Interviewer: How does a small protein recognize a surface where methionines, aromatic rings and prolines lie among charged side chains and exposed backbone? That is the problem at this site on the copper chaperone PCu(A)C from Pseudomonadota.

The target sequence is: MRSLLALSLFFAAAACGAPASPSSAHEVHAAAQLSVHDAWATPTPAGVDVSAGYLTITNGAGRTDHLLSATSPRAANVEVHEMSMDGAVMRMRALGRLPVPAGGDVSLAPGGLHLMFFGVQQPFSEGEDIPVRLVFEHAGAIDVTLPVQRTAPTEHSGHTN

The starting minibinder is: QLLRFLIDRFLAGALPDQVFFREGGFLVRFQRDADGTPRIDVFVDDDDDPEAARALKAELERQ

A model of the two together, with the target as the first chain:
Amino acid sequence: MRSLLALSLFFAAAACGAPASPSSAHEVHAAAQLSVHDAWATPTPAGVDVSAGYLTITNGAGRTDHLLSATSPRAANVEVHEMSMDGAVMRMRALGRLPVPAGGDVSLAPGGLHLMFFGVQQPFSEGEDIPVRLVFEHAGAIDVTLPVQRTAPTEHSGHTN
Amino acid sequence: QLLRFLIDRFLAGALPDQVFFREGGFLVRFQRDADGTPRIDVFVDDDDDPEAARALKAELERQ
Repeated sequence: MRSLLALSLFFAAAACGAPASPSSAHEVHAAAQLSVHDAWATPTPAGVDVSAGYLTITNGAGRTDHLLSATSPRAANVEVHEMSMDGAVMRMRALGRLPVPAGGDVSLAPGGLHLMFFGVQQPFSEGEDIPVRLVFEHAGAIDVTLPVQRTAPTEHSGHTN
Repeated sequence: QLLRFLIDRFLAGALPDQVFFREGGFLVRFQRDADGTPRIDVFVDDDDDPEAARALKAELERQ
């Protein structure tokens, strides 16, 4: 029975990944000029149920936006965490909202902000693609794919859905 | 045990440069710096005891 659903996948790919429909060109509005790039996730060893992902968000709109949530079918929970040093103590604090300044960008990278994946049942293997849905206050939902790799992508590796 | 497996493979250079896992109620990170230096970090949140986190880090580093 998978063959009929696979043909539906072909149909869905034509609707989502096929040429940006002409109506997509008319959806540009002042609040919705966000892009996500340099996305990746780190591999996880077998037996580990925590993973990390990284990306850069560029806000070309004239208004600050906020990342409100992240989800993935590969994890029970996805959170934005901020790492900091408090005296001699390392802290990792979950953020409820992540501001992305008007005309600026925010980078999630090792040593700073992280997408933390919790309750990962199937470890992230190098070469997989991890689907993530980001929900912004003004831009709405943006779907991205995080390739699993050991090192950050090289500069100019664009990755948007 | 998972901890022994992770420590042995990390020291052998067989893990990714950054691995997060949970141990002793804390989030722990094994990280290899750009110069190859291994590091172990134990993170706290607002409810954790920082002294317990430091004790765990010291124990892991004795491995």

Designer: The site spans several strands and their neighboring loops. Every structure and binding effect we discuss is computed, and none is measured. Each variant is compared with the parent sequence, meaning the best design up to that point.

Interviewer: Take Phe43Asp. Phe43, on the binder's third strand, rests against target Met83, Met90 and Met92.

Designer: Predicted binding is far weaker, and no reliable bound arrangement emerges. The likely reason is that flexible, nonpolar methionines fit well around an aromatic ring, whereas aspartate offers less surface and a charge that is costly to remove from water.

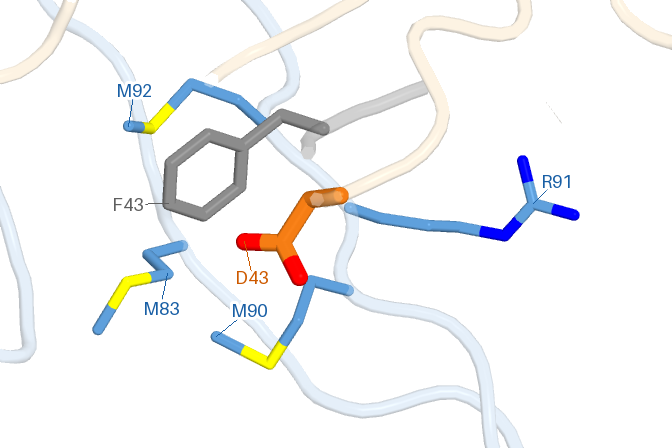
Phe43Asp overlaid on the parent's pose near target Met83, Met90 and Met92, with the old side chain gray, the new one orange and target residues blue. Dashes in these pictures mark polar contacts in a single prediction; the discussion ignores those that don't recur across predictions.

Interviewer: What about Leu6Pro/Arg29Trp/Gln31Leu? In the binder's first helix, Leu6 touches target Pro45 and Val48. On its second strand, Arg29 meets target Met83, while Gln31 has no stable partner.

Designer: The combination is predicted to be deleterious. Trp29 reaches target Pro110 and His114, but neither Pro6 nor Leu31 holds a target contact, and other contacts shift. Proline may disturb the helix, though its effect isn't isolated.

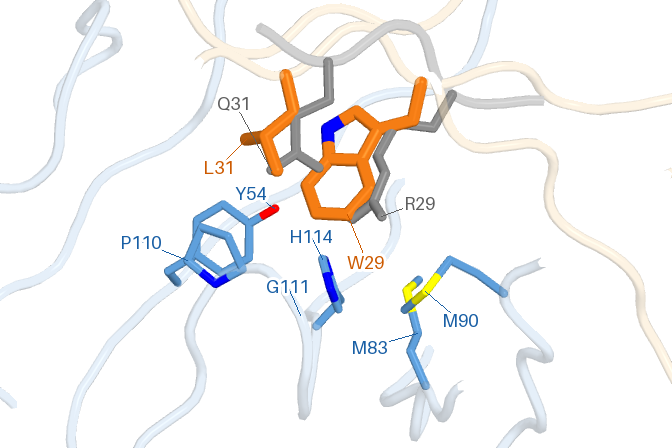
Arg29Trp and Gln31Leu, with target Met83, Pro110 and His114.

Interviewer: In Arg22Leu/Asp45Trp/Asp46Tyr, binder Arg22 starts against target Phe118. Asp45 has a backbone hydrogen bond to target Arg91, which Asp46 only grazes.

Designer: Predicted binding is much weaker, with no dependable placement of the binder. Trading two acids near an arginine for bulky rings could spoil both charge pairing and fit, but the loss of Arg22 may also matter.

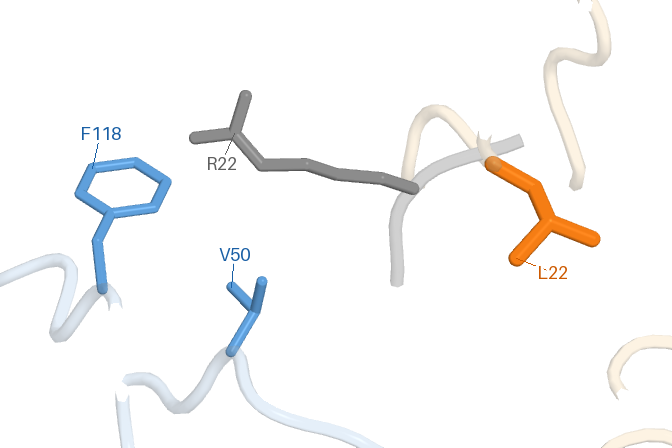
Arg22Leu superimposed on the parent's pose, beside target Val50 and Phe118.

Interviewer: And Arg29Met alone, at the position touching target Met83?

Designer: It is predicted to be deleterious. Met29 still lies against Met83, so the contacts don't explain the decline.

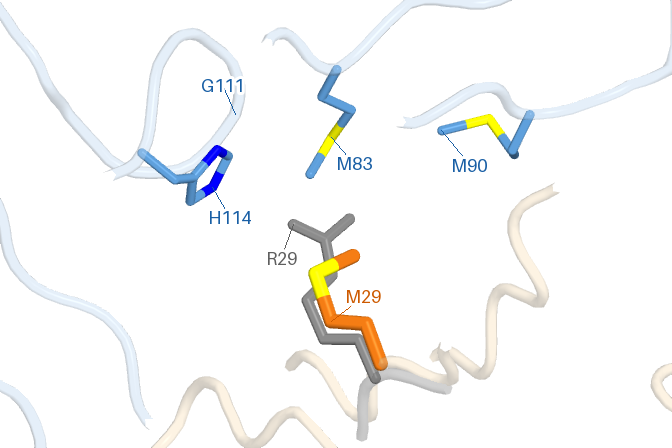
Arg29Met, with target Met83, Met90 and His114.

Interviewer: Consider Pro16Leu/Asp41Glu/Arg54Pro. The binder's loop residue Pro16 sits on target Pro43, while Asp41 and Arg54 brush target Met90 and Val89, respectively.

Designer: This set is predicted to be strongly deleterious, and it yields no convincing complex. Removing a proline may loosen the loop, while adding one to the second helix removes a backbone hydrogen bond donor. Either could contribute.

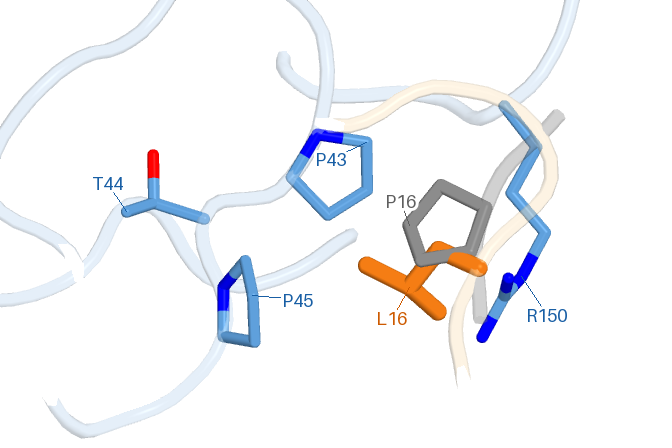
Pro16Leu near target Pro43, Pro45 and Arg150.

Interviewer: How does Val19Tyr/Phe20Met/Arg54Tyr fare? On the binder's first strand, Val19 touches target Pro45, and Phe20 nestles among target Val50, Ala52, Met92, His114 and Met116. Arg54 skims target Val89.

Designer: Predicted binding falls sharply, leaving the binder's position uncertain. Methionine may fill that largely nonpolar pocket less well than a flat ring, and Tyr19 may crowd its surroundings, but the effects can't be separated.

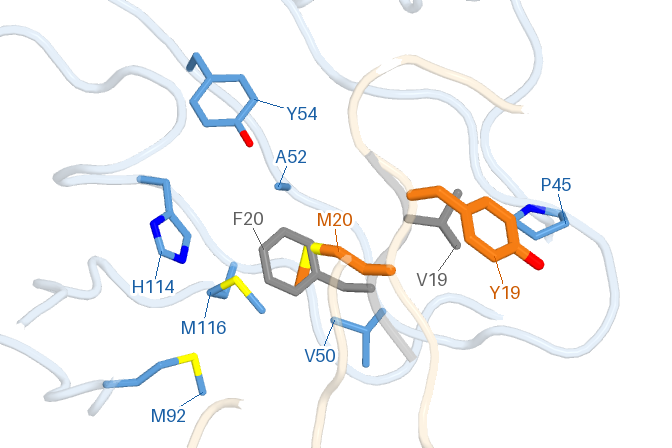
Phe20Met and Val19Tyr, with target Pro45, Val50, His114 and Met116.

Interviewer: Then comes Leu2Lys/Leu15Asp/Phe43Pro. Binder Leu2 touches target Gly47, Leu15 meets target Pro45 and makes a backbone hydrogen bond to target Arg150, and Phe43 covers the methionine cluster.

Designer: Together they are predicted to be highly deleterious. No trustworthy interface is available to inspect. Two nonpolar contacts become charged, and proline both removes the ring and probably distorts the third strand.

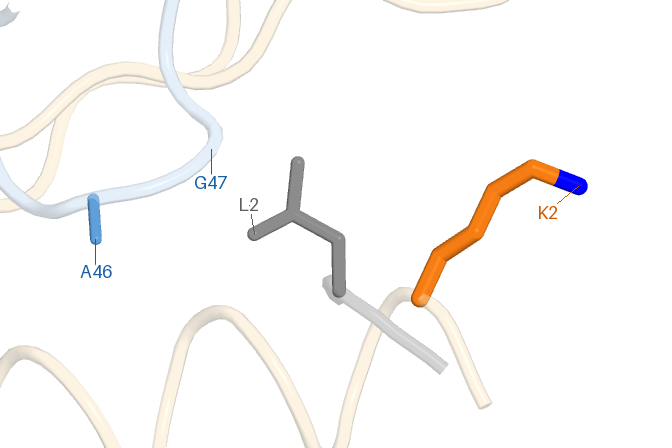
Leu2Lys placed on the parent's pose, next to target Ala46 and Gly47.

Interviewer: What happens with Gln18Glu/Phe20Trp/Phe30Leu? Binder Gln18 hydrogen bonds to target Tyr54, Phe20 occupies the pocket, and Phe30 has no lasting target contact.

Designer: Predicted binding is stronger, so this becomes the parent sequence. Glu18 keeps the hydrogen bond and also lies against target Thr42 and Tyr54. Trp20 touches the same residues as phenylalanine did, perhaps filling the space more fully, and Leu30 stays off the interface. No single substitution can be given the credit.

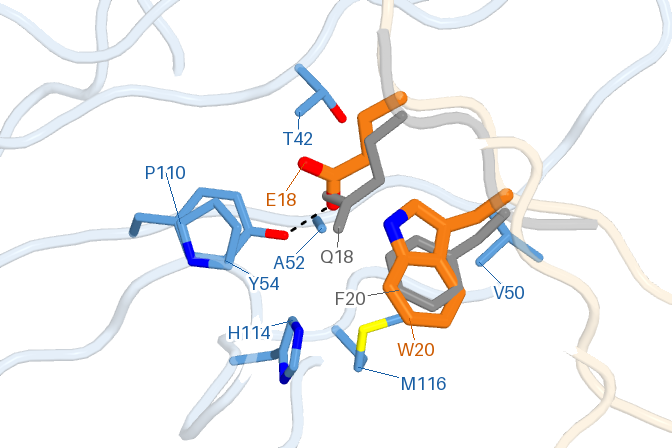
Phe20Trp and Gln18Glu among target Thr42, Tyr54, His114 and Met116.

Interviewer: From that parent, consider Leu6Pro/Leu15Pro/Trp20Phe. Both binder leucines touch target Pro45, with Leu6 also on target Val48 and Leu15 making its backbone bond to target Arg150. Trp20 sits in the pocket.

Designer: Here predicted binding is weaker. Pro6 loses its hold on the target, Pro15 touches Arg150 without the hydrogen bond, and Phe20 misses target Met92. Binder Glu18 also leaves target Thr42. The cost may be spread over these losses.

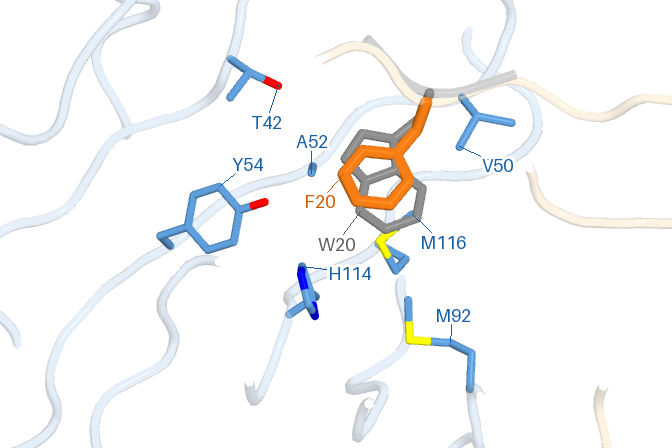
Trp20Phe, with target Val50, Met92, His114 and Met116.

Interviewer: What does Asp45Gln do? The binder's aspartate has that backbone hydrogen bond to target Arg91.

Designer: It is predicted to be neutral, and the parent stays. Gln45 touches target Met92 instead, while binder Asp46 loses a salt bridge to Arg91 and binder Phe21 leaves target Val48. The gain and losses may offset each other, or all be minor.

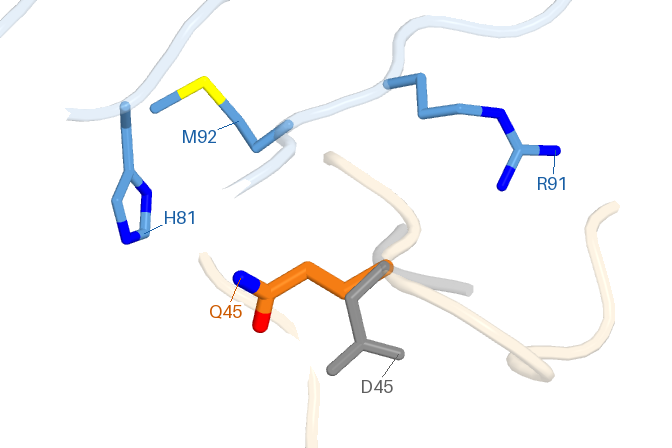
Asp45Gln near target His81, Arg91 and Met92.

Interviewer: And Ile7Val, in the first helix, where isoleucine makes no persistent target contact?

Designer: Predicted binding is about the same, so it isn't kept. Val7 is also off the interface. The same Phe21 and Asp46 contacts disappear, suggesting that neither is essential.

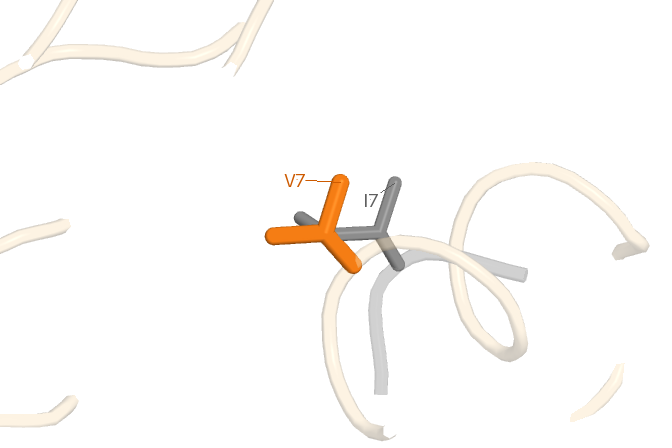
Ile7Val, with no target residue close enough to show.

Interviewer: Asp41Glu lengthens a third-strand side chain that now rests on target Met90.

Designer: That substitution is predicted to be neutral and isn't adopted. Glu41 keeps the contact and the charge, so there seems to be room for an extra methylene but little to gain from it.

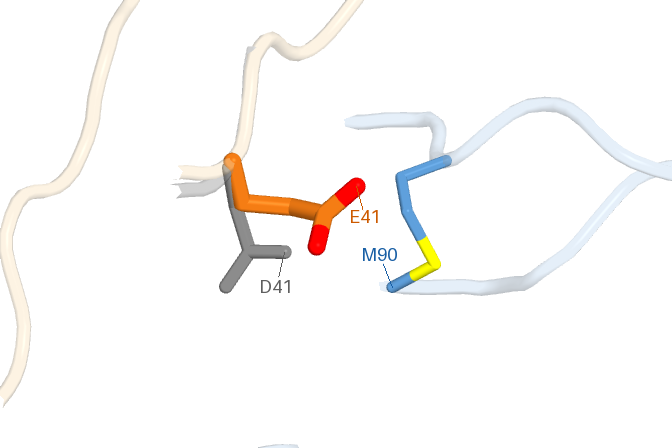
Asp41Glu beside target Met90.

Interviewer: What of Ala14Glu/Glu23Asp/Gln31Tyr? None of these binder positions consistently touches the target.

Designer: Predicted binding is far weaker. The new residues don't engage the target either, yet binder Leu2, Trp20 and Val44 lose target Gly47, Val50 and Val89, respectively. An indirect change in the binder's shape is plausible, but the contacts don't identify a cause.

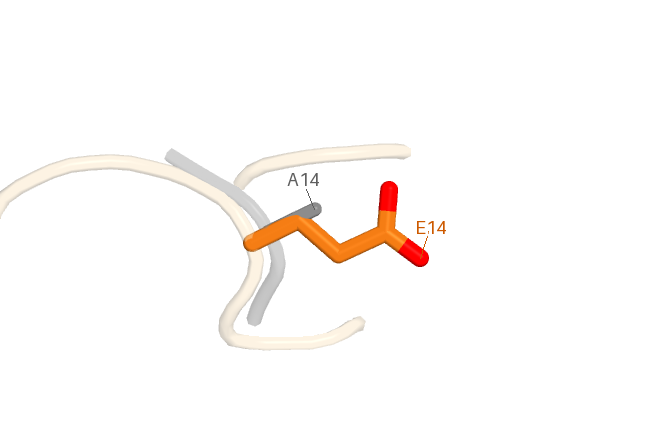
Ala14Glu, with no target residue within drawing range.

Interviewer: Take Trp20His/Arg29Met/Val44Tyr. Binder Trp20 fills the pocket, and Arg29 lightly brushes target Met83, Met90, Gly111 and His114. Val44 touches target Val89 and Arg91, and its backbone hydrogen bonds to those of target Met90 and Met92.

Designer: This variant is predicted to be strongly deleterious. His20 retains only target Met116, and Met29 has no stable partner. Tyr44 preserves the backbone pairing and adds a hydrogen bond to target Asp86, which also gains a salt bridge from binder Arg54. Such additions apparently can't make up for the losses, of which the poorly filled pocket may be the largest.

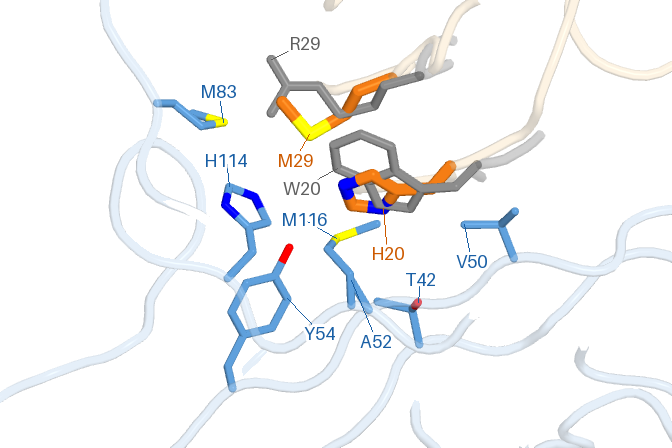
Trp20His and Arg29Met, with target Val50, Met83, His114 and Met116.

Interviewer: How about Pro16Leu/Trp20Leu/Asp41Phe? Binder Pro16 lies against target Pro43 and Arg150, Trp20 is in the pocket, and Asp41 meets target Met90.

Designer: Predicted binding drops steeply, and the binder finds no well-defined seat. Leucine is nonpolar but lacks tryptophan's broad face, so shape may matter in the pocket. The other substitutions could also be responsible.

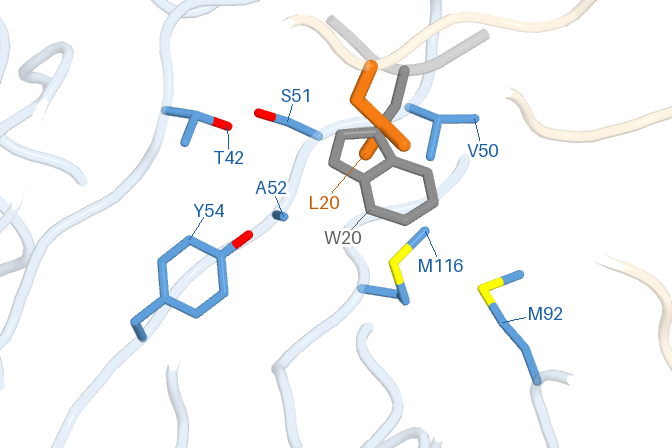
Trp20Leu among target Val50, Ala52, Met92 and Met116.

Interviewer: Leu11Tyr changes a first-helix residue with no regular target contact. What follows?

Designer: It is predicted to be beneficial and joins the parent sequence. Tyr11 has no regular target contact either. Elsewhere, binder Arg22 gains target Phe118 and binder Phe43 gains target Arg91, while binder Leu2 and Phe21 lose target Gly47 and Val48. Tyrosine might adjust how the helix sits against the binder's strands, but no direct contact explains the gain.

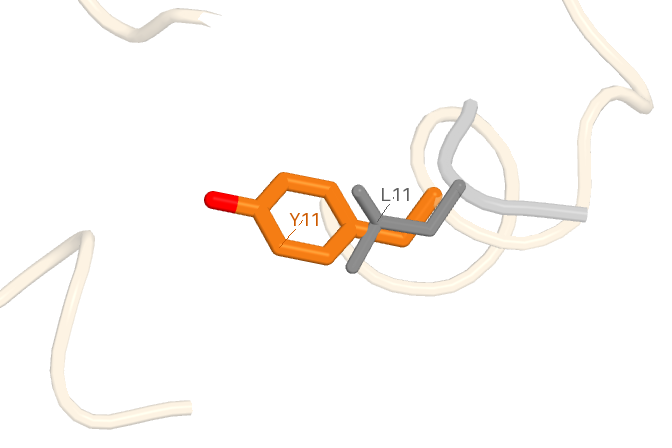
Leu11Tyr, with no target residue near enough to appear.

Interviewer: What about Trp20Glu alone, replacing the ring that contacts target Val50, Ala52, Met92, His114 and Met116?

Designer: Predicted binding is much weaker, with no credible docked structure. This time the effect belongs to position 20. Glutamate probably leaves the pocket underfilled while bringing a charge into mostly nonpolar surroundings.

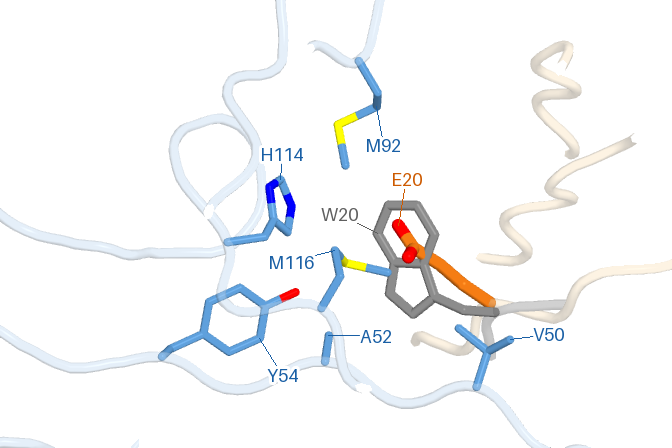
Trp20Glu overlaid on the parent's pose, with target Val50, Met92, His114 and Met116.

Interviewer: How does Asp45Gln behave in the Tyr11 parent, where the aspartate still has its backbone bond to target Arg91?

Designer: Predicted binding is essentially unchanged, and aspartate stays. Gln45 again contacts target Met92, and binder Leu15 gains a backbone hydrogen bond to target Arg150. This loop position appears to accept either polar residue.

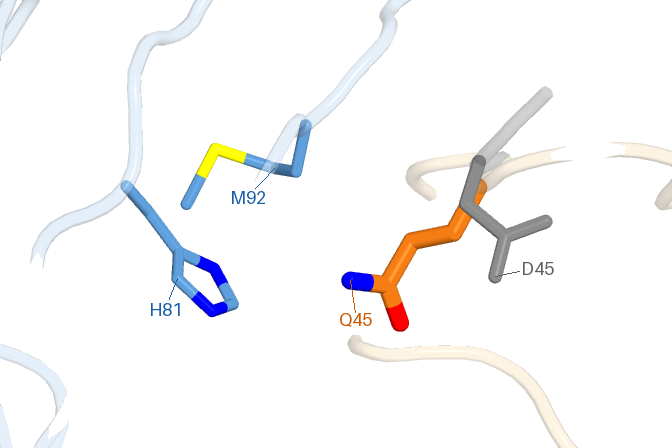
Asp45Gln beside target His81 and Met92.

Interviewer: And Ala14Glu by itself, at a binder loop position with no steady partner on the target?

Designer: It is predicted to be neutral and isn't carried forward. Glu14 also stays clear of the target. That points toward Glu23Asp, Gln31Tyr or the combination as the source of the earlier large decline, although the parent has changed since then.

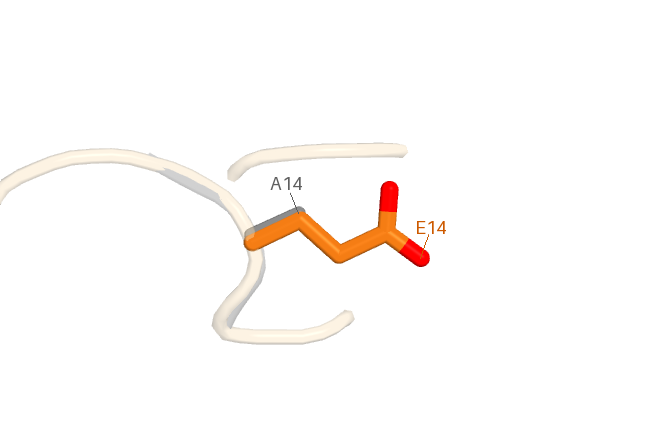
Ala14Glu, with no target residue close enough to include.

Interviewer: Which design comes out best overall?

Designer: The one carrying Leu11Tyr/Gln18Glu/Phe20Trp/Phe30Leu. Its predicted binding is far stronger than that of the starting design, and its interface is modelled with confidence.

Its sequence is: QLLRFLIDRFYAGALPDEVWFREGGFLVRLQRDADGTPRIDVFVDDDDDPEAARALKAELERQ

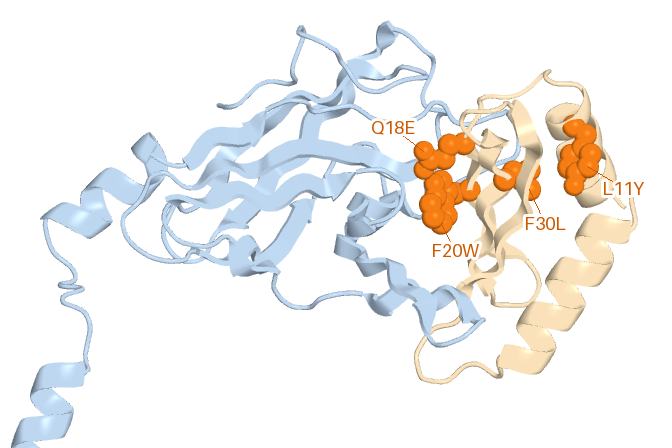
The whole complex, with the target pale blue, the binder pale orange and the side chains of Leu11Tyr/Gln18Glu/Phe20Trp/Phe30Leu as orange spheres.

Interviewer: So what does this target want from a binder?

Designer: The predictions favor two aromatic anchors: a large ring at binder position 20, among target Val50, Ala52, Met92, His114 and Met116, and phenylalanine at 43, against target Met83, Met90 and Met92. Next to that, binder Val44 pairs its backbone with target Met90 and Met92.

Around the anchors, the favored design places nonpolar Leu6, Leu15, Pro16 and Val19 on the target loop bearing Pro43 and Pro45, and gives target Tyr54 a hydrogen bonding partner at position 18. Arginine is preferred to methionine at binder position 29, and tyrosine to leucine at 11, for reasons the contacts leave open. Positions 7, 14, 41 and 45 tolerate the single substitutions seen here.

The predictions argue most directly against an acid at either anchor. Smaller residues at 20 and new prolines in helices or strands also look unfavorable, though that evidence comes only from combined substitutions.